Researcher: The target is bacterial uS17, a protein of the small ribosomal subunit. Its sequence is: MTAEISSKLHHRVIGIVVSHKPQKTAVVKVVNQIVHPKYKKRYTIYSKYSAHDPNNICKEGDKVEIIPSKPFSKTKRFAVVRVIE

The starting binder is an antibody Fv: VH: DVQLQESGPSLVKPSQTLSLTCSVTGDPSALFQWSWIRKFPGNRLEYMGYVNLYGYIEYNPSLKSRISITRDTSKNQYYLDLNSVTTEDTATYYCANLARSYWGQGTLVTVSA VL: DIVLTQSPATLSVTPGNSVSLSCRASQSVQDFLHWYQQKSHESPRLLIKAASTLMSGIPSRFSGSGSGTDFTLSINSVETEDFGMYFCQQPLFSPTTFGGGTKLEIK

Folding the sequences together gives this model.
Amino acid sequence: MTAEISSKLHHRVIGIVVSHKPQKTAVVKVVNQIVHPKYKKRYTIYSKYSAHDPNNICKEGDKVEIIPSKPFSKTKRFAVVRVIE
Amino acid sequence: DVQLQESGPSLVKPSQTLSLTCSVTGDPSALFQWSWIRKFPGNRLEYMGYVNLYGYIEYNPSLKSRISITRDTSKNQYYLDLNSVTTEDTATYYCANLARSYWGQGTLVTVSA
Amino acid sequence: DIVLTQSPATLSVTPGNSVSLSCRASQSVQDFLHWYQQKSHESPRLLIKAASTLMSGIPSRFSGSGSGTDFTLSINSVETEDFGMYFCQQPLFSPTTFGGGTKLEIK
């Protein structure tokens, strides 16, 4: 119930698990392409997020969906909600 | 090695609630989420929604007012309720883990007076 | 919702010939496109994940290609066991969607 309620208003982000060295934490790399409004050239931006994975289900290489959650630490502010592939 | 099995009534009357159970056996310890998908008589597949290991739920917006997916992790069972059914809900219903491609065998539910 | 349009709806082929099945997405799904086979009275079986990755146990005559919005499933030298329905699926956007299917049948 509680997790169901908290998911209704959050943005979803898709990325690839690049590390699971910390227990219960998946480090997820998100790749975004942005078109510069002035130069019309595509730029690639890489972001890494620490996402909560309390049962250590994720493996490196998994494509996952993460959502913002309450902070677990200064850097762990996301949770894994779905393994895509 | 994981097996999924759908169970429930094969005939439901219009306006009633269609209720199905997905039972998971074998070693599901690496599985994180369970989805319901249905196939209509014309071979159209419709994703209905999923529930994950932590109770996070997402529904197809087309069904949002009528669908409920719940779980009992102690029994490794996952449930589908579809309220206020009509004959257009006649379909074969599958439970699945889409990420790892485990599918139940499917159960045909006919909605008829 | 992301619409996946499969063509043709029905494809008649003589065993031994090769075929290609098309799936088009209404907006880019990157490489997040899966191909399923479903034979009569069976559950769907995943053939190709992520546009081009052949699943273990699937014959090498199956292959997938494409990215973005245009995807193709190819079957070299169709065998009698290959007849049935083929569906594409995108897992990237919520809700997950399936294509309308292509029926592969004997000519």
């Amino acid at each position: 119930m509680t997790a169901e309620i908290s998911s209704k208003l959050h943005h979803r982000v898709i990325g690839i698990v690049v590390s699971h060295k910390p227990q219960k934490t998946a480090v997820v790399k998100v790749v975004n392409q942005i078109v510069h409004p002035k130069y019309k050239k595509r730029y690639t931006i890489y972001s890494k997020y620490s996402a909560h994975d309390p049962n250590n289900i994720c493996k490196e290489g998994d494509k996952v969906e993460i959502i913002p959650s309450k902070p677990f630490s200064k850097t762990k502010r996301f949770a894994v909600v779905r393994v895509i592939e | 090695d994981v097996q999924l099995q759908e169970s429930g009534p094969s005939l439901v009357k219009p306006s009633q609630t269609l209720s199905l159970t997905c039972s998971v056996t074998g070693d599901p310890s690496a599985l994180f989420q369970w989805s319901w998908i249905r196939k209509f008589p014309g071979n159209r597949l419709e994703y209905m929604g999923y529930v994950n290991l932590y109770g996070y739920i997402e529904y197809n917006p087309s069904l949002k007012s009528r669908i409920s997916i719940t779980r009992d992790t102690s029994k490794n069972q996952y449930y589908l309720d579809l309220n206020s059914v009509t004959t257009e809900d006649t379909a074969t219903y599958y439970c699945a883990n889409l990420a790892r491609s485990y599918w139940g065998q499917g159960t045909l539910v006919t909605v008829s007076a | 919702d992301i619409v996946l349009t499969q063509s043709p709806a029905t494809l008649s082929v003589t065993p031994g010939n090769s075929v290609s099945l098309s799936c088009r997405a209404s907006q880019s799904v990157q490489d997040f496109l899966h191909w399923y086979q479903q034979k009569s009275h069976e559950s769907p079986r995943l053939l190709i994940k992520a546009a081009s990755t052949l699943m273990s146990g699937i014959p090498s005559r199956f292959s997938g290609s494409g990215s973005g919005t245009d995807f193709t499933l190819s079957i070299n030298s169709v065998e009698t066991e290959d007849f049935g329905m083929y569906f594409c699926q995108q897992p990237l956007f919520s809700p997950t969607t399936f294509g309308g299917g292509t029926k592969l049948e004997i000519k």

Where does it sit?

Modeller: On a patch of strands and loops, where hydrophobic Ile57, Val81 and Val83 lie among charged Arg12, Lys63, Arg82 and Glu85. All structures and binding outcomes here come from computation, not from measurement. Target residues have no prefix, while H: and L: mark the heavy and light chains, each numbered sequentially. The best design so far is the parent.

Researcher: The first round is H:E58D. H:Glu58 forms a salt bridge with Arg12. What happens?

Modeller: Predicted binding is about the same, so the parent stays. The shorter aspartate makes no steady contact, suggesting that this bridge contributes little.

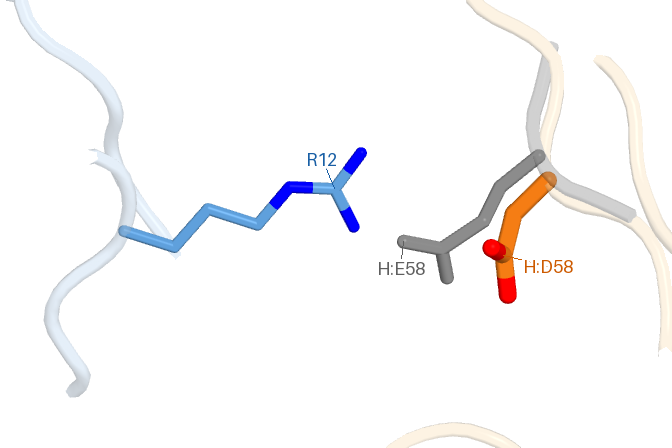
H:E58D beside Arg12, with the old side chain gray, the new one orange and target residues blue. Each close-up shows one of several predicted models, with close polar atoms joined by dashes; the description keeps to bonds found in a majority of the models.

Researcher: Next is H:N52I + H:Y54F + L:L92H. H:Asn52 hydrogen-bonds to the Val81 backbone, H:Tyr54 rests on Pro54, and L:Leu92 on Ile14.

Modeller: This is a poorer predicted binder, with no reliable pose. Isoleucine cannot supply asparagine's side-chain hydrogen bond, which may matter, but the three changes cannot be separated.

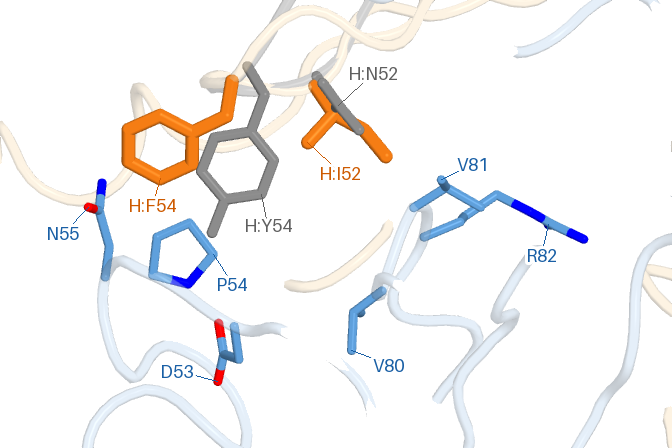
H:N52I + H:Y54F laid onto the parent's pose, near Pro54 and Val81.

Researcher: And L:D31E + L:F32D + L:S94G? L:Asp31 pairs with Lys63 near Glu85, L:Phe32 lies against Lys63, Ile84 and Glu85, and L:Ser94 grazes Arg12.

Modeller: The prediction hardly moves. L:Glu31 and L:Gly94 have no steady contacts, but L:Asp32 takes over the Lys63 bridge, perhaps offsetting the losses.

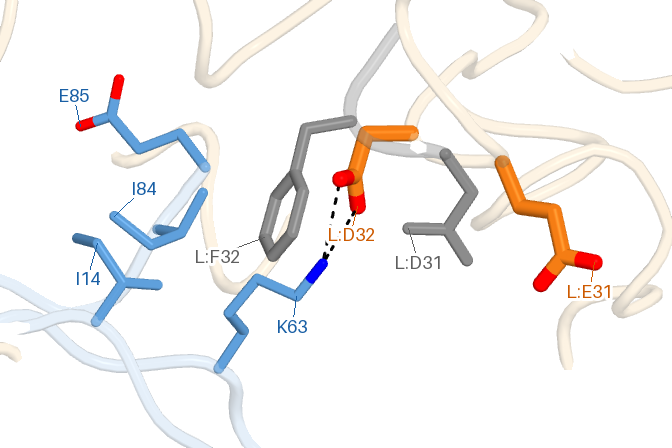
L:D31E + L:F32D with Ile14, Lys63, Ile84 and Glu85.

Researcher: What about H:S29T, where the serine just brushes Ile57?

Modeller: It is a comparable predicted binder. The pose shifts, but threonine also only brushes Ile57, so its extra methyl apparently adds little.

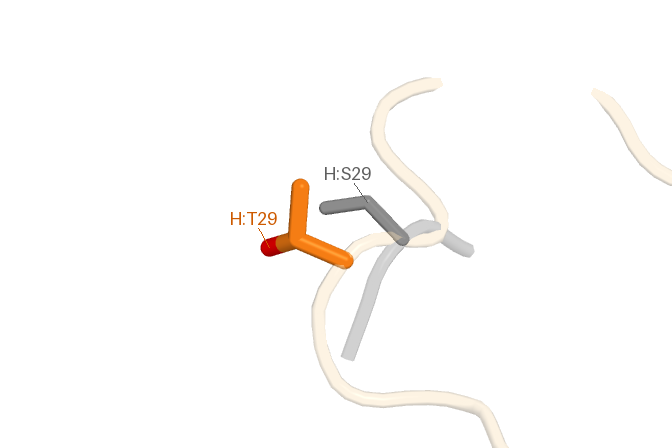
H:S29T, with no target residue near enough to draw.

Researcher: Next door is H:A30N. The alanine also makes slight contact with Ile57.

Modeller: That is predicted to stabilize the complex, and it becomes the parent. Asparagine lightly touches Ile57 and Lys59, while H:Tyr50 loses its hydrogen bond to the Val81 backbone. These contacts don't explain the gain.

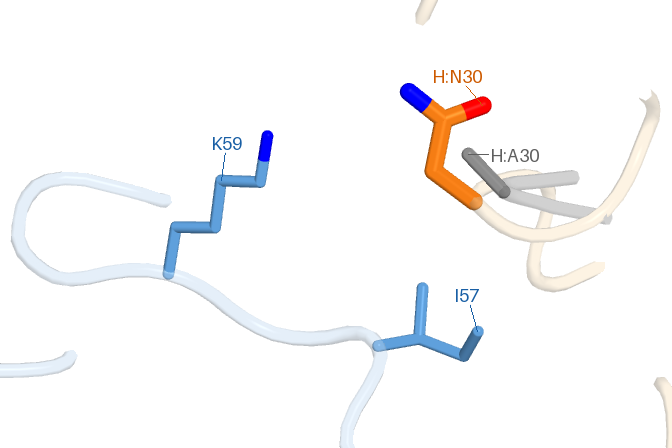
H:A30N with Ile57 and Lys59.

Researcher: Now L:A50I, at an alanine that grazes Glu85.

Modeller: The change is predicted to destabilize the complex. Isoleucine only skims Lys63 and Glu85, the pose moves, and H:Tyr54 loses a hydrogen bond to the Val80 backbone. A branched hydrophobic group may fit badly at this charged edge.

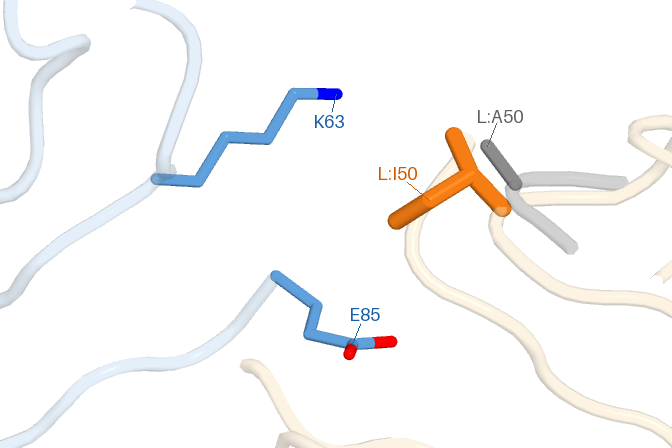
L:A50I with Lys63 and Glu85.

Researcher: How does H:S35F fare? The serine has no steady target contact.

Modeller: It gives a poorer predicted binder. The ring just reaches Arg82, while hydrogen bonds from H:Tyr56 to Arg12 and from the L:Leu92 backbone to Arg82 disappear. In this parent, the bulk may disturb the arginines' arrangement.

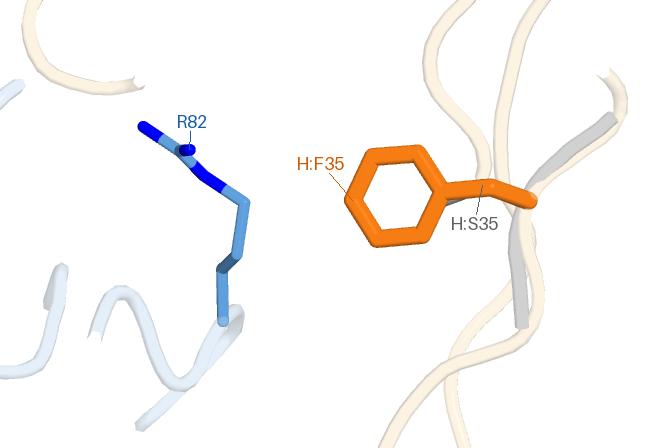
H:S35F with Arg82.

Researcher: H:Phe32 nestles against Ile57 and the stretch from Val80 to Val83. What does H:F32Y do?

Modeller: It is predicted to destabilize the complex. Tyrosine keeps only Ile57, and the pose shifts, trading hydrogen bonds elsewhere. This largely hydrophobic pocket probably has no place for the hydroxyl.

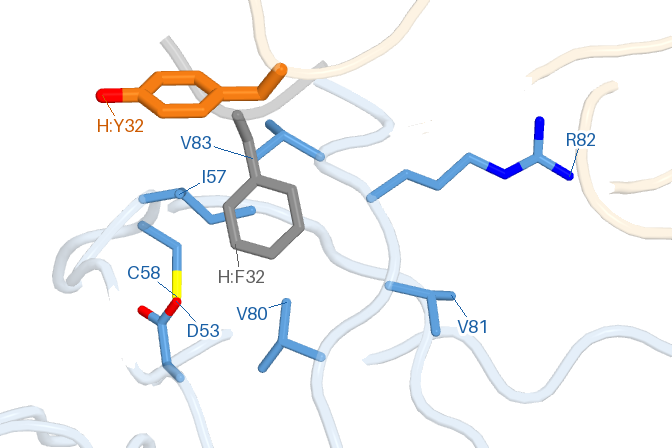
H:F32Y with Ile57 and Val80 to Val83.

Researcher: And H:F32N, replacing the same ring and its contacts?

Modeller: That is a far poorer predicted binder. Again only Ile57 remains and the pose moves, and new light-chain contacts with His11 and Arg12 do not compensate. A small polar amide likely leaves the pocket underfilled.

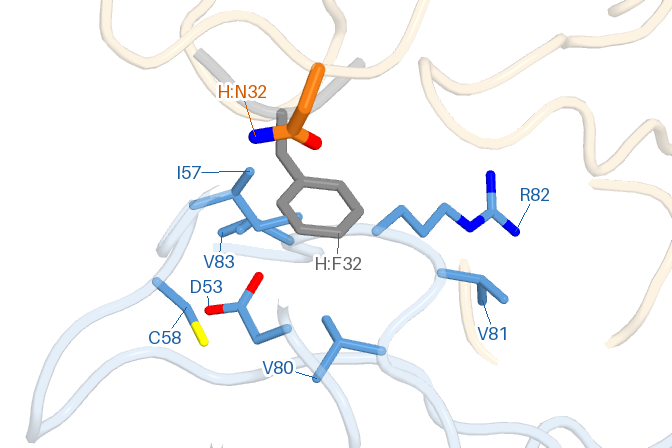
H:F32N with Ile57 and Val80 to Val83.

Researcher: Next comes L:T96D, where threonine lightly touches Arg82.

Modeller: The result is a better predicted binder, and the new parent. Aspartate forms salt bridges with both Arg12 and Arg82, and the backbones of L:Pro91 and L:Phe93 gain hydrogen bonds to Arg12. A negative charge between two positive ones plausibly anchors this loop.

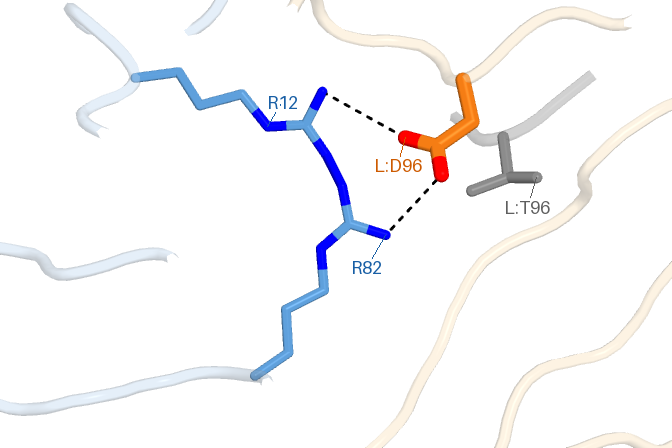
L:T96D with Arg12 and Arg82.

Researcher: What about H:F32L + H:Q33D + H:S35F? H:Phe32 fills its pocket, now including Cys58. H:Gln33 lies against Arg82 and hydrogen-bonds to the Val83 backbone, and H:Ser35 still has no steady contact.

Modeller: Together they are predicted to stabilize the complex, and all three carry forward. Leucine retains Ile57 and Val81 to Val83, aspartate keeps glutamine's contacts, and H:Phe35 sits against Arg82. H:Tyr50 gains a hydrogen bond to Glu65, and H:Tyr54 one to Asp53, though others are lost. No single change can take the credit. H:S35F was unfavorable alone in an earlier parent, so its effect may depend on its neighbors.

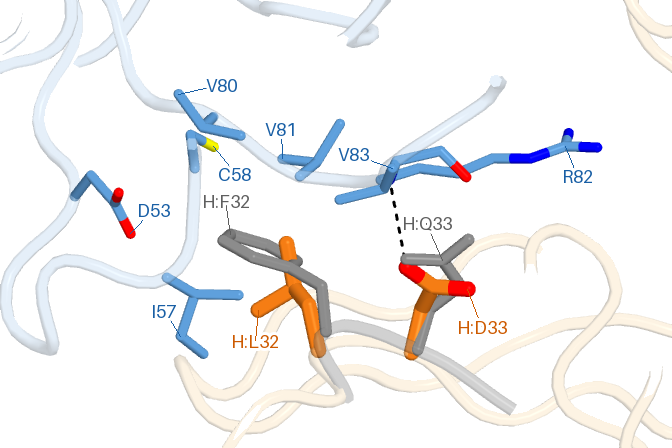
H:F32L + H:Q33D with Ile57, Cys58 and Val80 to Val83.

Researcher: Then H:A99S, at an alanine resting on Val83?

Modeller: Predicted stability is essentially unchanged, and the parent stays. Serine keeps that contact, so either small side chain seems to fit.

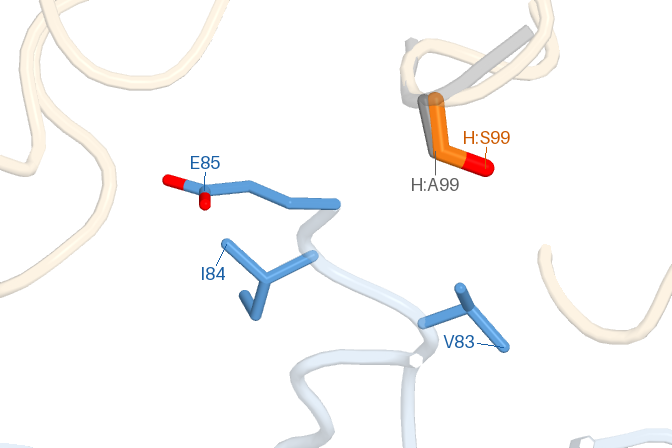
H:A99S with Val83, Ile84 and Glu85.

Researcher: H:Leu32 now contacts Ile57, Val81, Arg82 and Val83. How about H:L32P?

Modeller: It is predicted to destabilize the complex greatly. Proline holds only Ile57. Although nonpolar, it is probably too short to reach the strand, and may also constrain the loop.

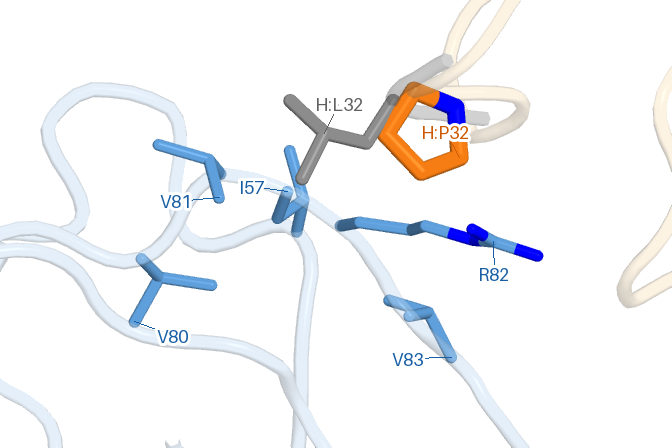
H:L32P with Ile57 and Val80 to Val83.

Researcher: And L:D96N, at the aspartate bridging Arg12 and Arg82?

Modeller: This makes a much poorer predicted binder. Asparagine merely grazes Arg82, and the H:Phe35 contact with Arg82 and the H:Tyr50 bond to Glu65 go too. Asparagine has nearly the same shape but is neutral, like the earlier threonine, so charge appears to be what counts.

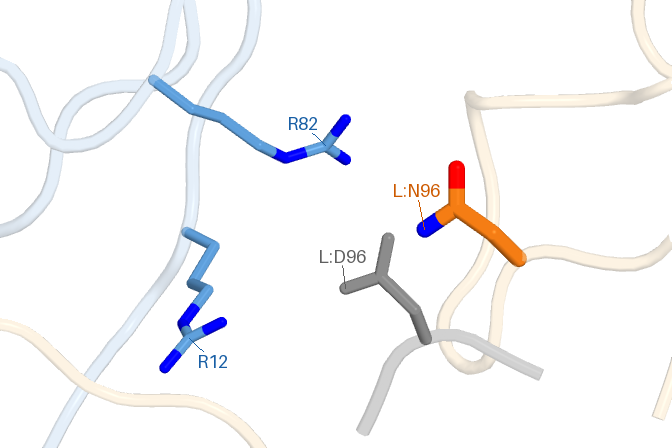
L:D96N with Arg12 and Arg82.

Researcher: L:Phe32 currently lies against Ile14, Lys63 and Glu85. What does L:F32P give?

Modeller: An about equally good predicted binder, which is not kept. Proline has just a light touch on Glu85, so the ring looks dispensable despite its contacts, consistent with the earlier round that placed aspartate here.

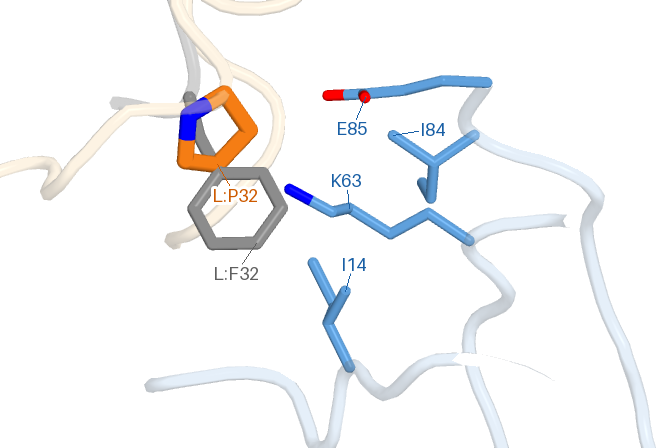
L:F32P with Ile14, Lys63, Ile84 and Glu85.

Researcher: What about H:E58D in this parent? The glutamate bridges to Arg12 and sits near the similarly charged Glu65.

Modeller: The complex is predicted to be about as stable as before. Aspartate keeps the bridge this time and avoids Glu65, but L:Phe32 loses its packing with Lys63, and L:Ser94 with Arg12. These effects may cancel.

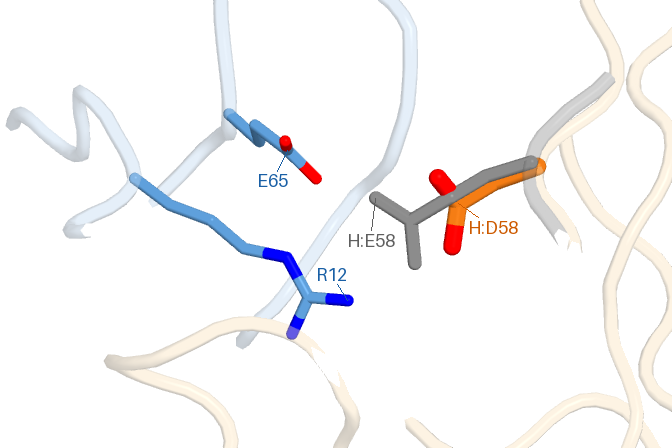
H:E58D with Arg12 and Glu65.

Researcher: Now H:L32F + L:S94G + L:D96N. H:Leu32 occupies the pocket, L:Ser94 hydrogen-bonds to Arg12 and the His10 backbone, and L:Asp96 holds both arginines.

Modeller: The combination is predicted to destabilize the complex severely. Phenylalanine regains Cys58 and Val80, but glycine has no steady contact and asparagine loses both bridges. The pose shifts, and H:Asp33 loses its bond to Val83. L:D96N alone caused a large drop, so it is the likeliest cause, though the others may contribute.

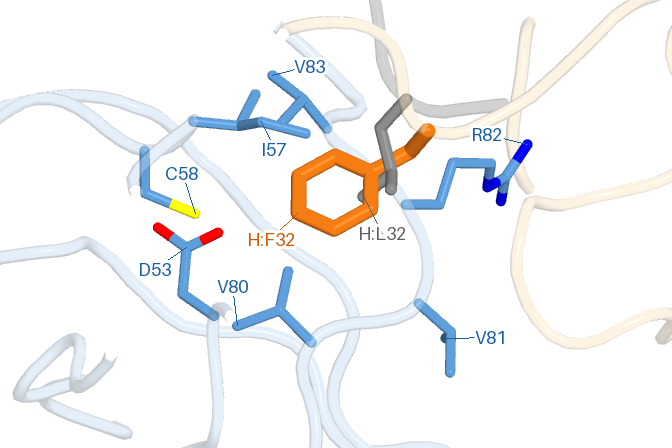
H:L32F with Ile57, Cys58 and Val80 to Val83.

Researcher: Which design is best overall?

Modeller: The one carrying H:A30N + H:F32L + H:Q33D + H:S35F + L:T96D. It is a far better predicted binder than the start, with a confidently modelled interface. Its sequence is: VH: DVQLQESGPSLVKPSQTLSLTCSVTGDPSNLLDWFWIRKFPGNRLEYMGYVNLYGYIEYNPSLKSRISITRDTSKNQYYLDLNSVTTEDTATYYCANLARSYWGQGTLVTVSA VL: DIVLTQSPATLSVTPGNSVSLSCRASQSVQDFLHWYQQKSHESPRLLIKAASTLMSGIPSRFSGSGSGTDFTLSINSVETEDFGMYFCQQPLFSPDTFGGGTKLEIK

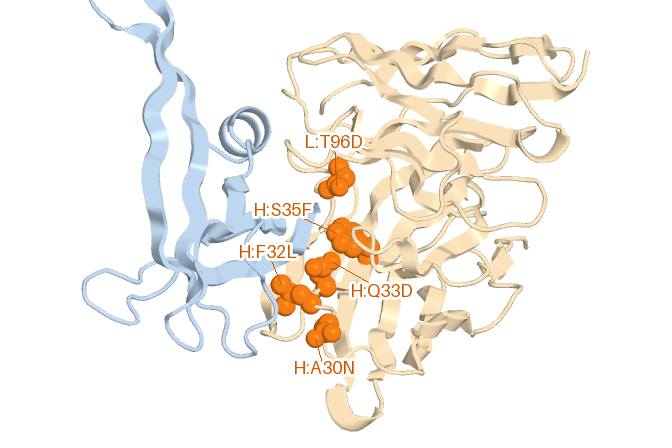
The whole final complex, with the target pale blue, the binder pale orange and side chains that differ from the start as orange spheres.

Researcher: So what does this target want from a binder?

Modeller: The predictions favor two anchors. One is a negative charge at L:96, pairing with Arg12 and Arg82. The other is a sizeable hydrophobic side chain at H:32, leucine or phenylalanine, spanning Ile57 and Val81 to Val83.

Around them, the best model has H:Asp33 and H:Asn52 hydrogen-bonding to the strand's backbone, H:Phe35 against Arg82, H:Tyr50 and H:Tyr54 bonding to Glu65 and Asp53, and L:Pro91 to L:Ser94 lining the His10 to Arg12 loop. Their individual contributions are unresolved. Asparagine is favored over alanine at H:30 for unclear reasons, while H:29, H:58, H:99 and L:32 tolerate the replacements tried.

The predictions argue against neutralizing L:96, placing tyrosine, asparagine or proline at H:32, putting isoleucine at L:50, and adding bulk at H:35 without regard to its neighbors.